A minibinder against a phasin domain-containing protein, one swap at a time

The target is a phasin domain-containing protein from Pseudomonadota, and the binder is a minibinder of 68 residues.
Target sequence: MSLDFDTQAAWLRRFKADAESNLSAFALRLREAMPELVTIHESKGFFSKSAKITGVTVNLGEHQYRLTIENARLTASIAMVVRGITLNTKTLDPAEWFTRLAEETQKATAHAQALSQSLQNFMAS
Starting binder sequence: NEKLRRLFEKKERLERFARELEEREREMERRGRGRDSPERRKIIIQLAAVMLALMPVTYQIVKELMKQ

Modelled complex:
């Protein structure tokens, strides 16, 4: 396998674009299916005319499952929030974050339970 | 690299499944079914799950490429 710098840079740009597209598609569809649980995060660059989706938060009671992408860096965290006050935030490996999300959504609404089952199916595949 | 190959294969399978679900979504729109149908909602949830699953796979691929 070649360690060509130009090839690695091309891969990184492609994956950044893919990750941003997948995050946007996920966030919009999840909000459509479960609007009460989903907050979409956007940012606008200094020279950008439009905001882009940079993250999503799934609100599961006192826990907020936060996922953000900045410069192809995926950051996954769980925040404990009580009455609008964040008590702590734990950053996790993204794979562990998905596992925890699947477990906790099983206790929530029927739509969240359907998401949990689908996540488990695709993560196990 | 075997780990990298498995990650690309998983990414490809998930992308294929997502395309199949998008085609089903478009077919339901063409048939004029209500946007509130249980079948459409199931497809939307599955699409959200597939898109969410693609993110850790894509992230892991980038991490493996940066190691080389």
């Amino acid at each position: 396998m070649s360690l060509d710098f130009d090839t690695q840079a091309a891969w990184l740009r492609r994956f950044k674009a893919d990750a941003e597209s997948n995050l946007s598609a996920f966030a919009l569809r999840l909000r459509e299916a479960m609007p009460e649980l989903v907050t979409i995060h956007e940012s606008k660059g200094f020279f950008s005319k439009s905001a882009k989706i940079t993250g999503v938060t799934v609100n599961l009671g006192e826990h907020q499952y936060r996922l953000t992408i900045e410069n192809a860096r995926l950051t996954a965290s769980i925040a404990m929030v009580v009455r609008g006050i964040t008590l702590n935030t734990k950053t996790l490996d993204p794979a562990e974050w998905f596992t925890r999300l699947a477990e906790e959504t099983q206790k929530a609404t029927a739509h969240a339970q359907a998401l949990s089952q689908s996540l488990q199916n695709f993560m196990a595949s | 690299n075997e780990k990298l190959r498995r990650l690309f294969e998983k990414k490809e399978r998930l992308e294929r499944f997502a395309r199949e679900l998008e085609e089903r979504e478009r077919e339901m729109e063409r048939r004029g079914r209500g946007r509130d149908s249980p079948e459409r909602r199931k497809i939307i949830i599955q699409l959200a799950a597939v898109m969410l699953a693609l993110m850790p796979v894509t992230y892991q691929i980038v991490k493996e490429l940066m190691k080389q």
Everything said here about structure and binding comes from computation; none of it has been measured.

The first variant combines two swaps in the binder's second helix, M55V and L65I. In comparison to the running best, which is here the starting design, the binder carrying both shows a predicted gain in affinity for the target. The starting design has no reliably predicted pose, so the old contacts of M55 and L65 cannot be described. In the new model, V55 sits against the target's N22, L23 and L74, while I65 lies among Q8, W11, L12 and F15 and its backbone hydrogen-bonds to Q8. Both new side chains are hydrophobic and meet largely hydrophobic neighbours, which may help, but the two swaps cannot be separated. Both are carried forward.

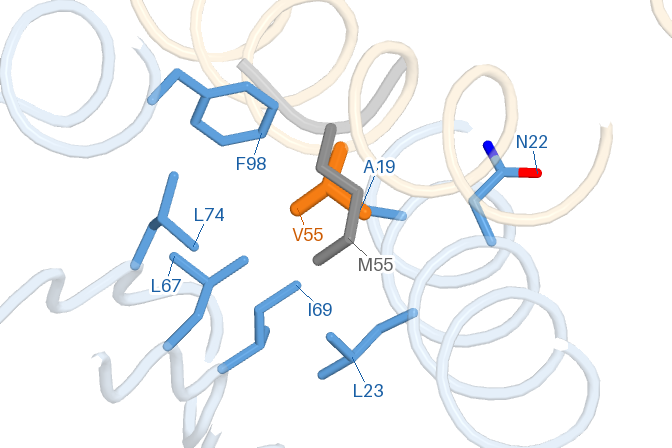
Close-up of M55V, with the old side chain in gray, the new one in orange and the target's residues, among them N22, L23 and L74, in blue. Dashes in these pictures mark polar contacts in a single prediction; a bond that most other predictions lack is treated as absent in the text.

The next variant changes a residue near the end of the same helix, M66E. Against the running best, M66E likely wins on binding. M66 rests on the target's L12; E66 keeps that contact and adds a salt bridge with the target's K16. A negative charge beside a lysine is a plausible reason for the gain. Elsewhere, the binder's I44 picks up a contact with A33, while its R40 loses a salt bridge with E32. M66E joins the running best.

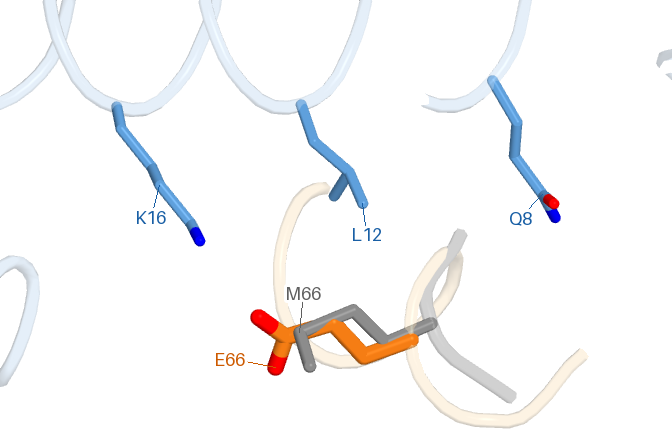
Close-up of M66E, with the target's Q8, L12 and K16.

R41K exchanges one positively charged side chain for another near the start of the second helix. With R41K applied, binding to the target is presumably maintained. R41 lies against the target's H111, and K41 does the same. The charge is unchanged and so is the listed contact, which fits the even result. The running best keeps R41.

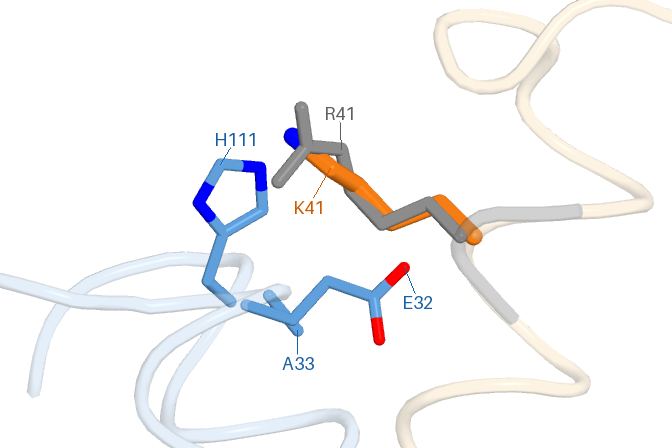
Close-up of R41K, with the target's E32, A33 and H111.

L47W places a large aromatic side chain in the first half of the second helix. In comparison to the running best, the binder carrying L47W shows a large predicted loss of affinity for the target. L47 sits against the target's R29, whereas the variant has no reliably predicted pose, so no contacts can be assigned to W47. Tryptophan is much bulkier than leucine, and the space here may not admit it. L47 stays.

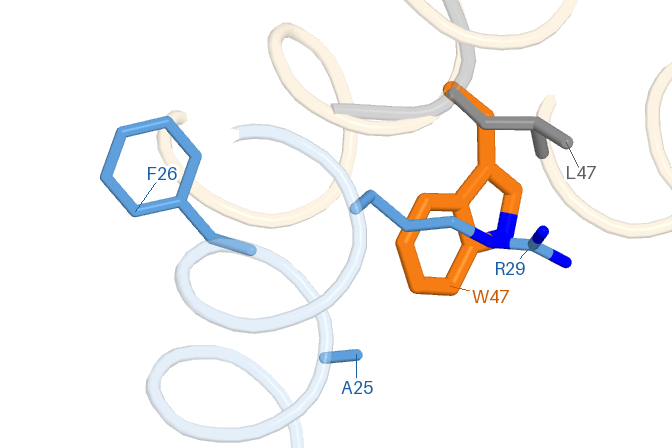
Close-up of L47W, laid onto the earlier design's pose, with the target's A25, F26 and R29.

A49T adds a little bulk and a hydroxyl group two residues further along. Against the running best, A49T likely loses on binding, by a plain margin. Both A49 and T49 touch the target's S118, L119 and F122, so the contacts at the position itself do not explain the result. The one listed change is remote: K10, in the binder's first helix, no longer hydrogen-bonds to the backbone of the target's M123. Whether that accounts for the loss is unclear. A49 stays.

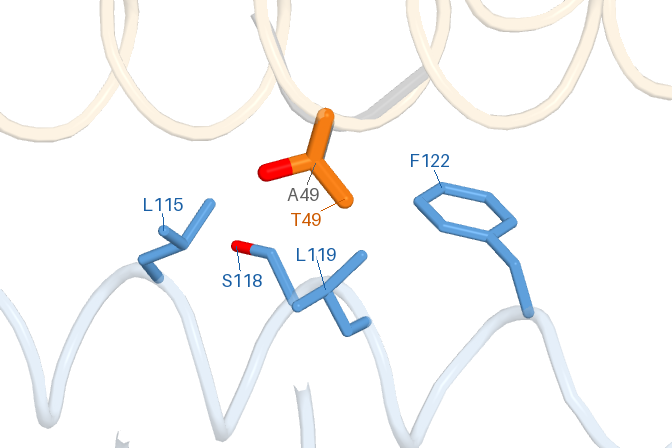
Close-up of A49T, with the target's L115, S118, L119 and F122.

R35A and I65N are made together, the first in the loop between the binder's helices, the second near the end of helix two. With both applied, binding to the target is presumably much reduced. R35 contacts the target's E32 and forms a salt bridge with it, while I65 lies among Q8, W11, L12 and F15. The variant's pose is not reliable enough to show what replaces these contacts. Alanine cannot supply the lost charge, and asparagine is polar where the neighbours are mostly hydrophobic; either may contribute, and the pair does not reveal which matters more. Neither swap is kept.

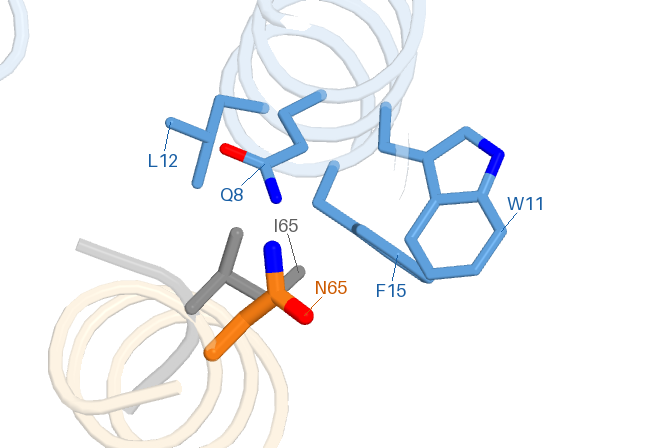
Close-up of I65N, with the target's Q8, W11, L12 and F15.

Another pair joins L52R, in the middle of the second helix, to E66L, near its end. In comparison to the running best, the binder carrying L52R and E66L shows a large predicted loss of affinity for the target. L52 nestles among the target's F26, W97, F98 and L119, and E66 touches L12 and pairs with K16. The variant yields no dependable pose. A charged arginine is a poor match for so hydrophobic a pocket, and this may be the main problem, though the loss of the glutamate's charge is mixed in with it. The running best keeps L52 and E66.

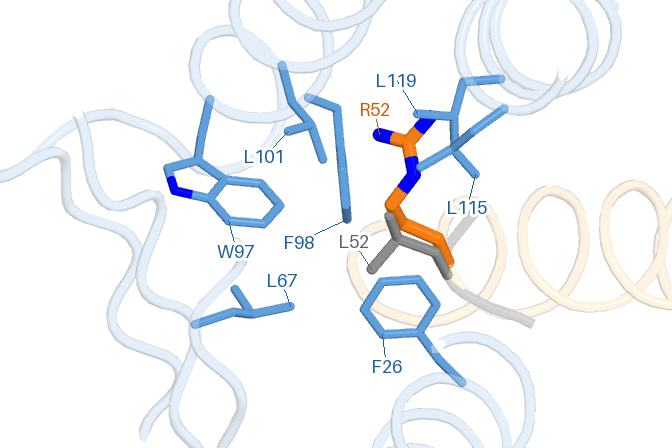
Close-up of L52R, laid onto the earlier design's pose, with the target's F26, W97, F98 and L119 among the residues drawn.

F8M turns to the binder's first helix. Against the running best, F8M likely ties on binding. F8 touches the target's W11 and F15; M8 retains W11 but not F15. Methionine is still hydrophobic, which may be enough to hold the balance despite the lost contact. F8 remains in the running best.

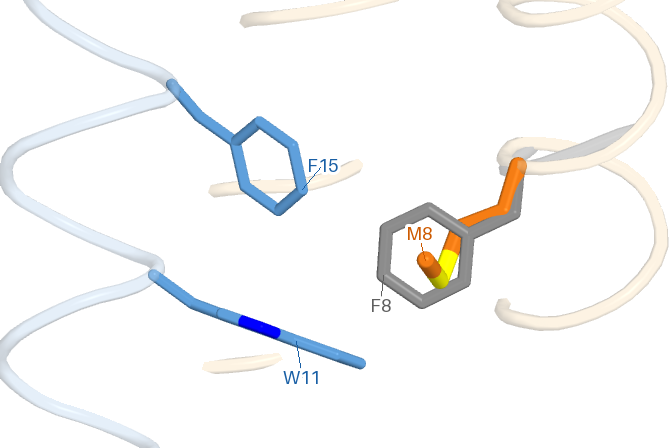
Close-up of F8M, with the target's W11 and F15.

L52P and E66K alter two positions already met, with different side chains. With both applied, binding to the target is presumably much reduced. The contacts at stake are those of L52 with F26, W97, F98 and L119, and those of E66 with L12 and K16. Again the variant has no trustworthy pose. Proline tends to disrupt a helix when placed in its middle, and lysine would bring a positive charge towards the target's own K16; both are plausible causes, and they are not separated. Neither swap is carried forward.

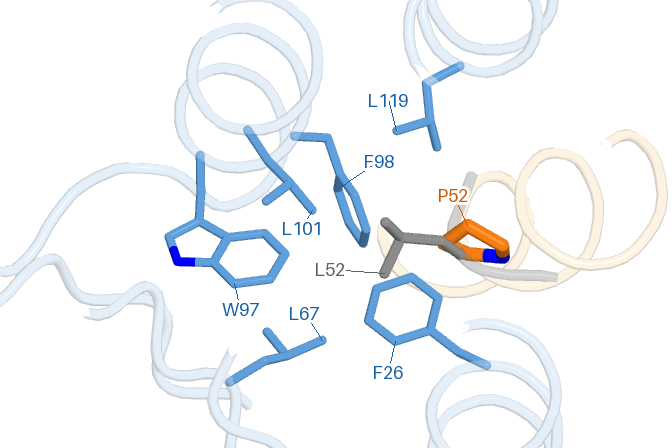
Close-up of L52P, with the target's F26, W97, F98 and L119 among the residues drawn.

V62F enlarges a hydrophobic side chain in the later part of the second helix. In comparison to the running best, the binder carrying V62F shows a large predicted loss of affinity for the target. V62 touches the target's L12, F15 and K16, but F62 keeps only L12. E66 also loses both its contact with L12 and its salt bridge with K16, and I44 loses A33. The phenylalanine is probably too large for this spot. V62 stays.

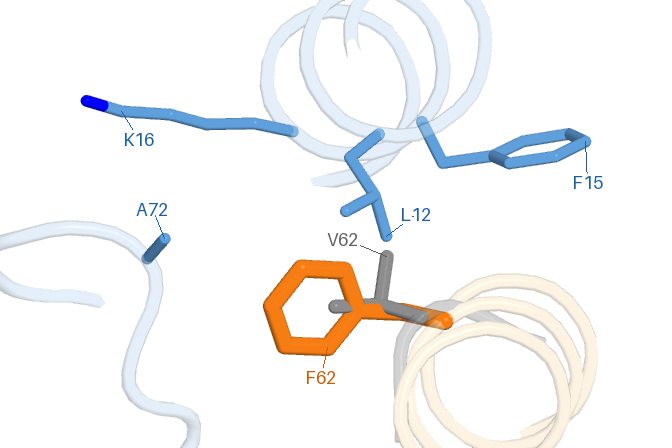
Close-up of V62F, with the target's L12, F15 and K16 among the residues drawn.

T58D puts a negative charge in the second helix. Against the running best, T58D likely wins on binding. T58 touches the target's F15 and A19. D58 stays against A19, and its side chain hydrogen-bonds to the backbone of A19 and to N22. It also lies close to the target's D18, a negative charge near its own. The new hydrogen bonds presumably outweigh that repulsion. Around it, the binder's Y59 gains A19 and I69 and A49 exchanges S118 for L115, while I45 loses A114 and A48 loses L30. T58D is carried forward.

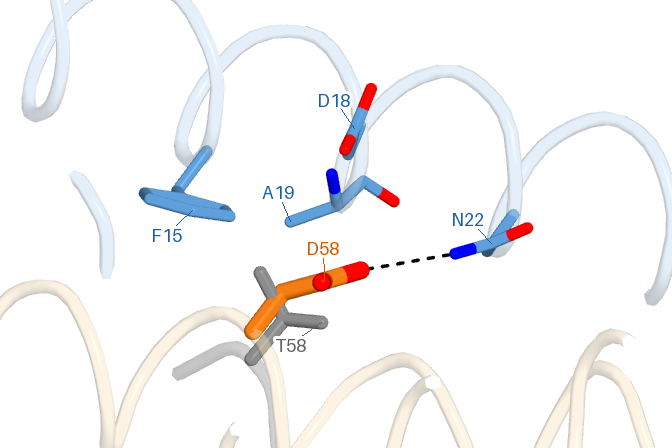
Close-up of T58D, with the target's F15, D18, A19 and N22.

I61M replaces a branched hydrophobic side chain with a longer, more flexible one. With I61M applied, binding to the target is presumably maintained. Both I61 and M61 rest on the target's F15, and both are hydrophobic, which fits the even result. Other binder contacts shift in both directions: I45 gains A33 and A114 and A48 gains L30, while L47 loses R29, A49 loses L115 and Y59 loses A19. The running best keeps I61.

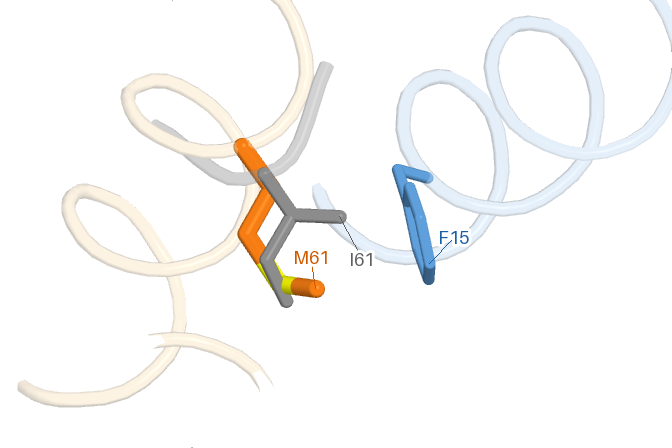
Close-up of I61M, with the target's F15.

P56F swaps a proline within the second helix for an aromatic residue. In comparison to the running best, the binder carrying P56F shows a predicted gain in affinity for the target. P56 makes only marginal contact with the target's L74, whereas F56 settles against P94 and F98. The larger hydrophobic surface is a likely reason. R40 also regains its salt bridge with E32, and I45 reaches M34 and A114, though A49 loses L115 and Y59 loses A19 and I69. P56F enters the running best.

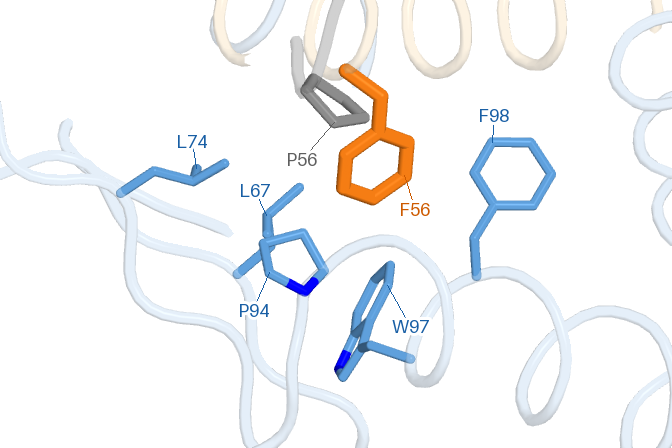
Close-up of P56F, with the target's L74, P94, W97 and F98 among the residues drawn.

R41K returns, now on a changed background. Against the running best, R41K likely ties on binding. R41 contacts the target's H111, and its side chain hydrogen-bonds to the backbone of A33. K41 preserves both interactions and also touches A33. With the positive charge and the hydrogen bond retained, little seems to change. R41 stays.

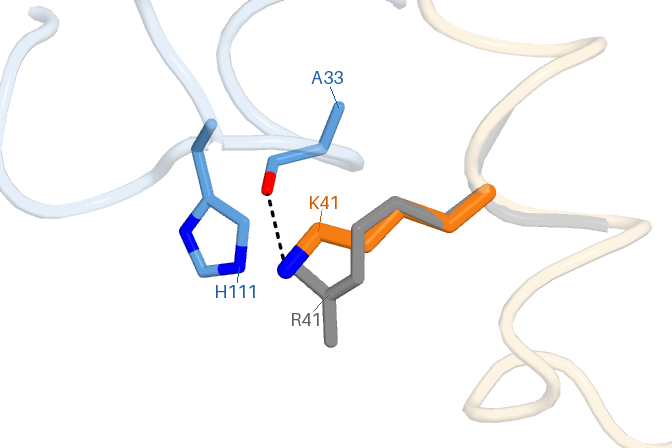
Close-up of R41K on the newer background, with the target's A33 and H111.

M51D exchanges a hydrophobic side chain for a charged one, midway along the second helix. With M51D applied, binding to the target is presumably maintained. M51 lies against the target's A25 and F26. D51 keeps both, its side chain hydrogen-bonds to the backbone of F26, and it forms a salt bridge with R29. In the binder's first helix, E22 gains a salt bridge with R29 as E25 loses one; in the second, R41 gains A33 while I44 loses E32 and A33. The new polar contacts may offset the hydrophobic ones given up. M51 stays.

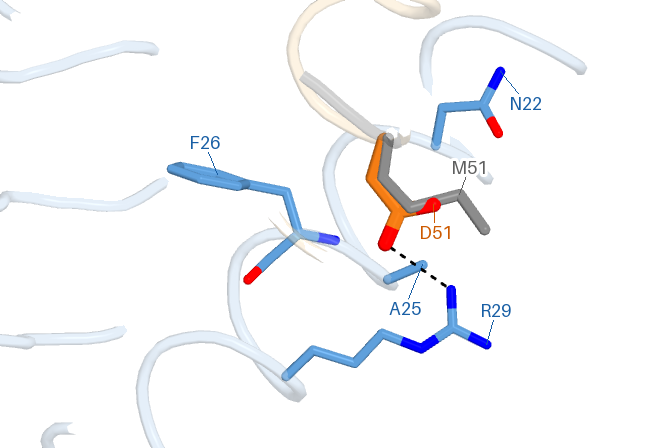
Close-up of M51D, with the target's N22, A25, F26 and R29.

Q46H changes a polar residue in the first half of the second helix. In comparison to the running best, the binder carrying Q46H shows no predicted change in affinity for the target. Q46 only grazes the target's S118 and F122, while H46 hydrogen-bonds to S118. The binder's E66 also gains a salt bridge with K16, but L47 loses R29. These added polar contacts bring no visible benefit, and the contacts do not say why. Q46 stays.

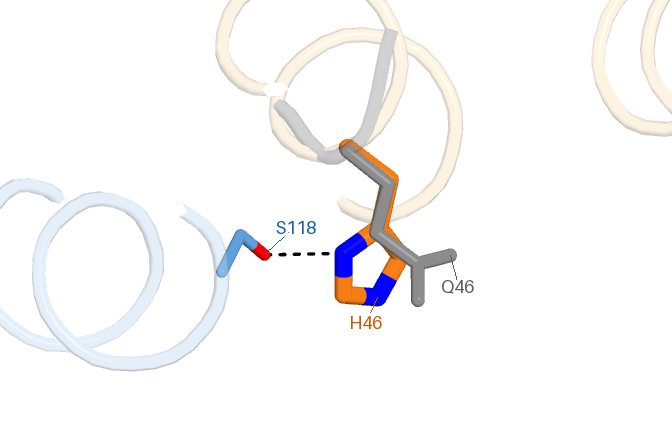
Close-up of Q46H, with the target's S118.

R33I lies in the loop between the binder's helices. Against the running best, R33I likely ties on binding. Neither R33 nor I33 holds a lasting contact with the target, which fits the result. Further away, E66 gains its salt bridge with K16, while R40 loses E32 and I45 loses M34. R33 stays.

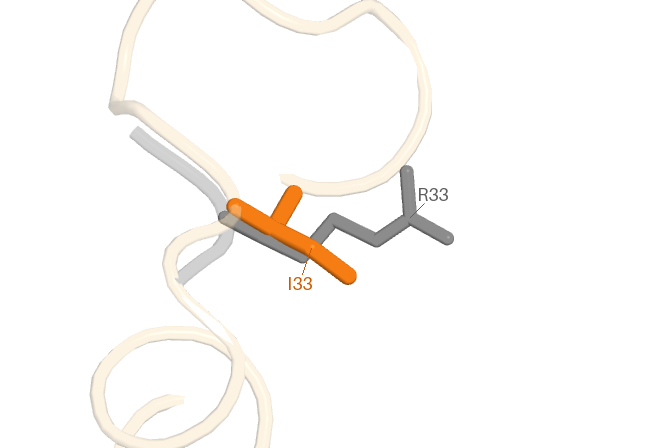
Close-up of R33I, with no target residue close enough to be drawn.

V62I enlarges position 62 by a smaller step than phenylalanine does. With V62I applied, binding to the target is presumably maintained. V62 touches the target's L12, F15 and K16; I62 keeps F15 and K16 but not L12. The extra bulk is modest and the side chain remains hydrophobic, so the position appears to tolerate it. V62 stays.

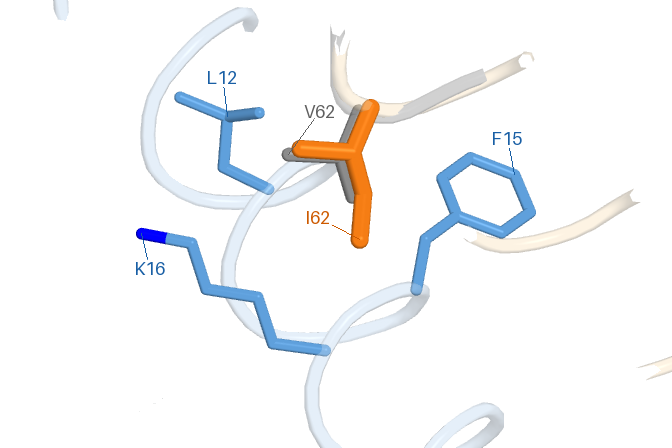
Close-up of V62I, with the target's L12, F15 and K16.

The overall best design therefore carries M55V, L65I, M66E, T58D and P56F, and it is predicted to bind far better than the starting design, with a confidently modelled interface.
Final binder sequence: NEKLRRLFEKKERLERFARELEEREREMERRGRGRDSPERRKIIIQLAAVMLALVFVDYQIVKEIEKQ

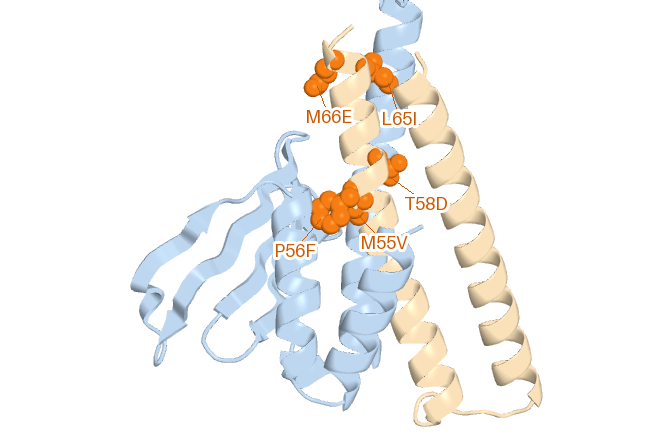
The whole final complex, with the target in pale blue, the binder in pale orange and the side chains that differ from the start as orange spheres.

Taken together, the predictions favor a binder whose second helix carries most of the interface and presents a mainly hydrophobic face to the target. At position 52 they favor leucine, set among the target's F26, W97, F98 and L119; arginine and proline both coincide with large losses, although each came with a change at position 66. Position 65 seems to want a hydrophobic side chain such as isoleucine near W11, L12 and F15, with the caution that its swaps were also paired. Position 56 rewards a large aromatic against P94 and F98.

Size matters as much as polarity. Position 62 accepts valine or isoleucine but not phenylalanine, position 47 favors leucine over tryptophan, and position 49 favors alanine over threonine. Charge helps where the target offers a partner: aspartate at 58 can hydrogen-bond to N22 and the backbone of A19 despite the nearby D18, and glutamate at 66 improved on methionine, though its salt bridge with K16 is absent from the final model. Positions 8, 33, 41, 46, 51 and 61 tolerated the swaps tried there, so they offer freedom rather than clear gains. What the predictions advise against is excess bulk at tight positions, and charge or a helix-breaking residue in the hydrophobic centre around 52.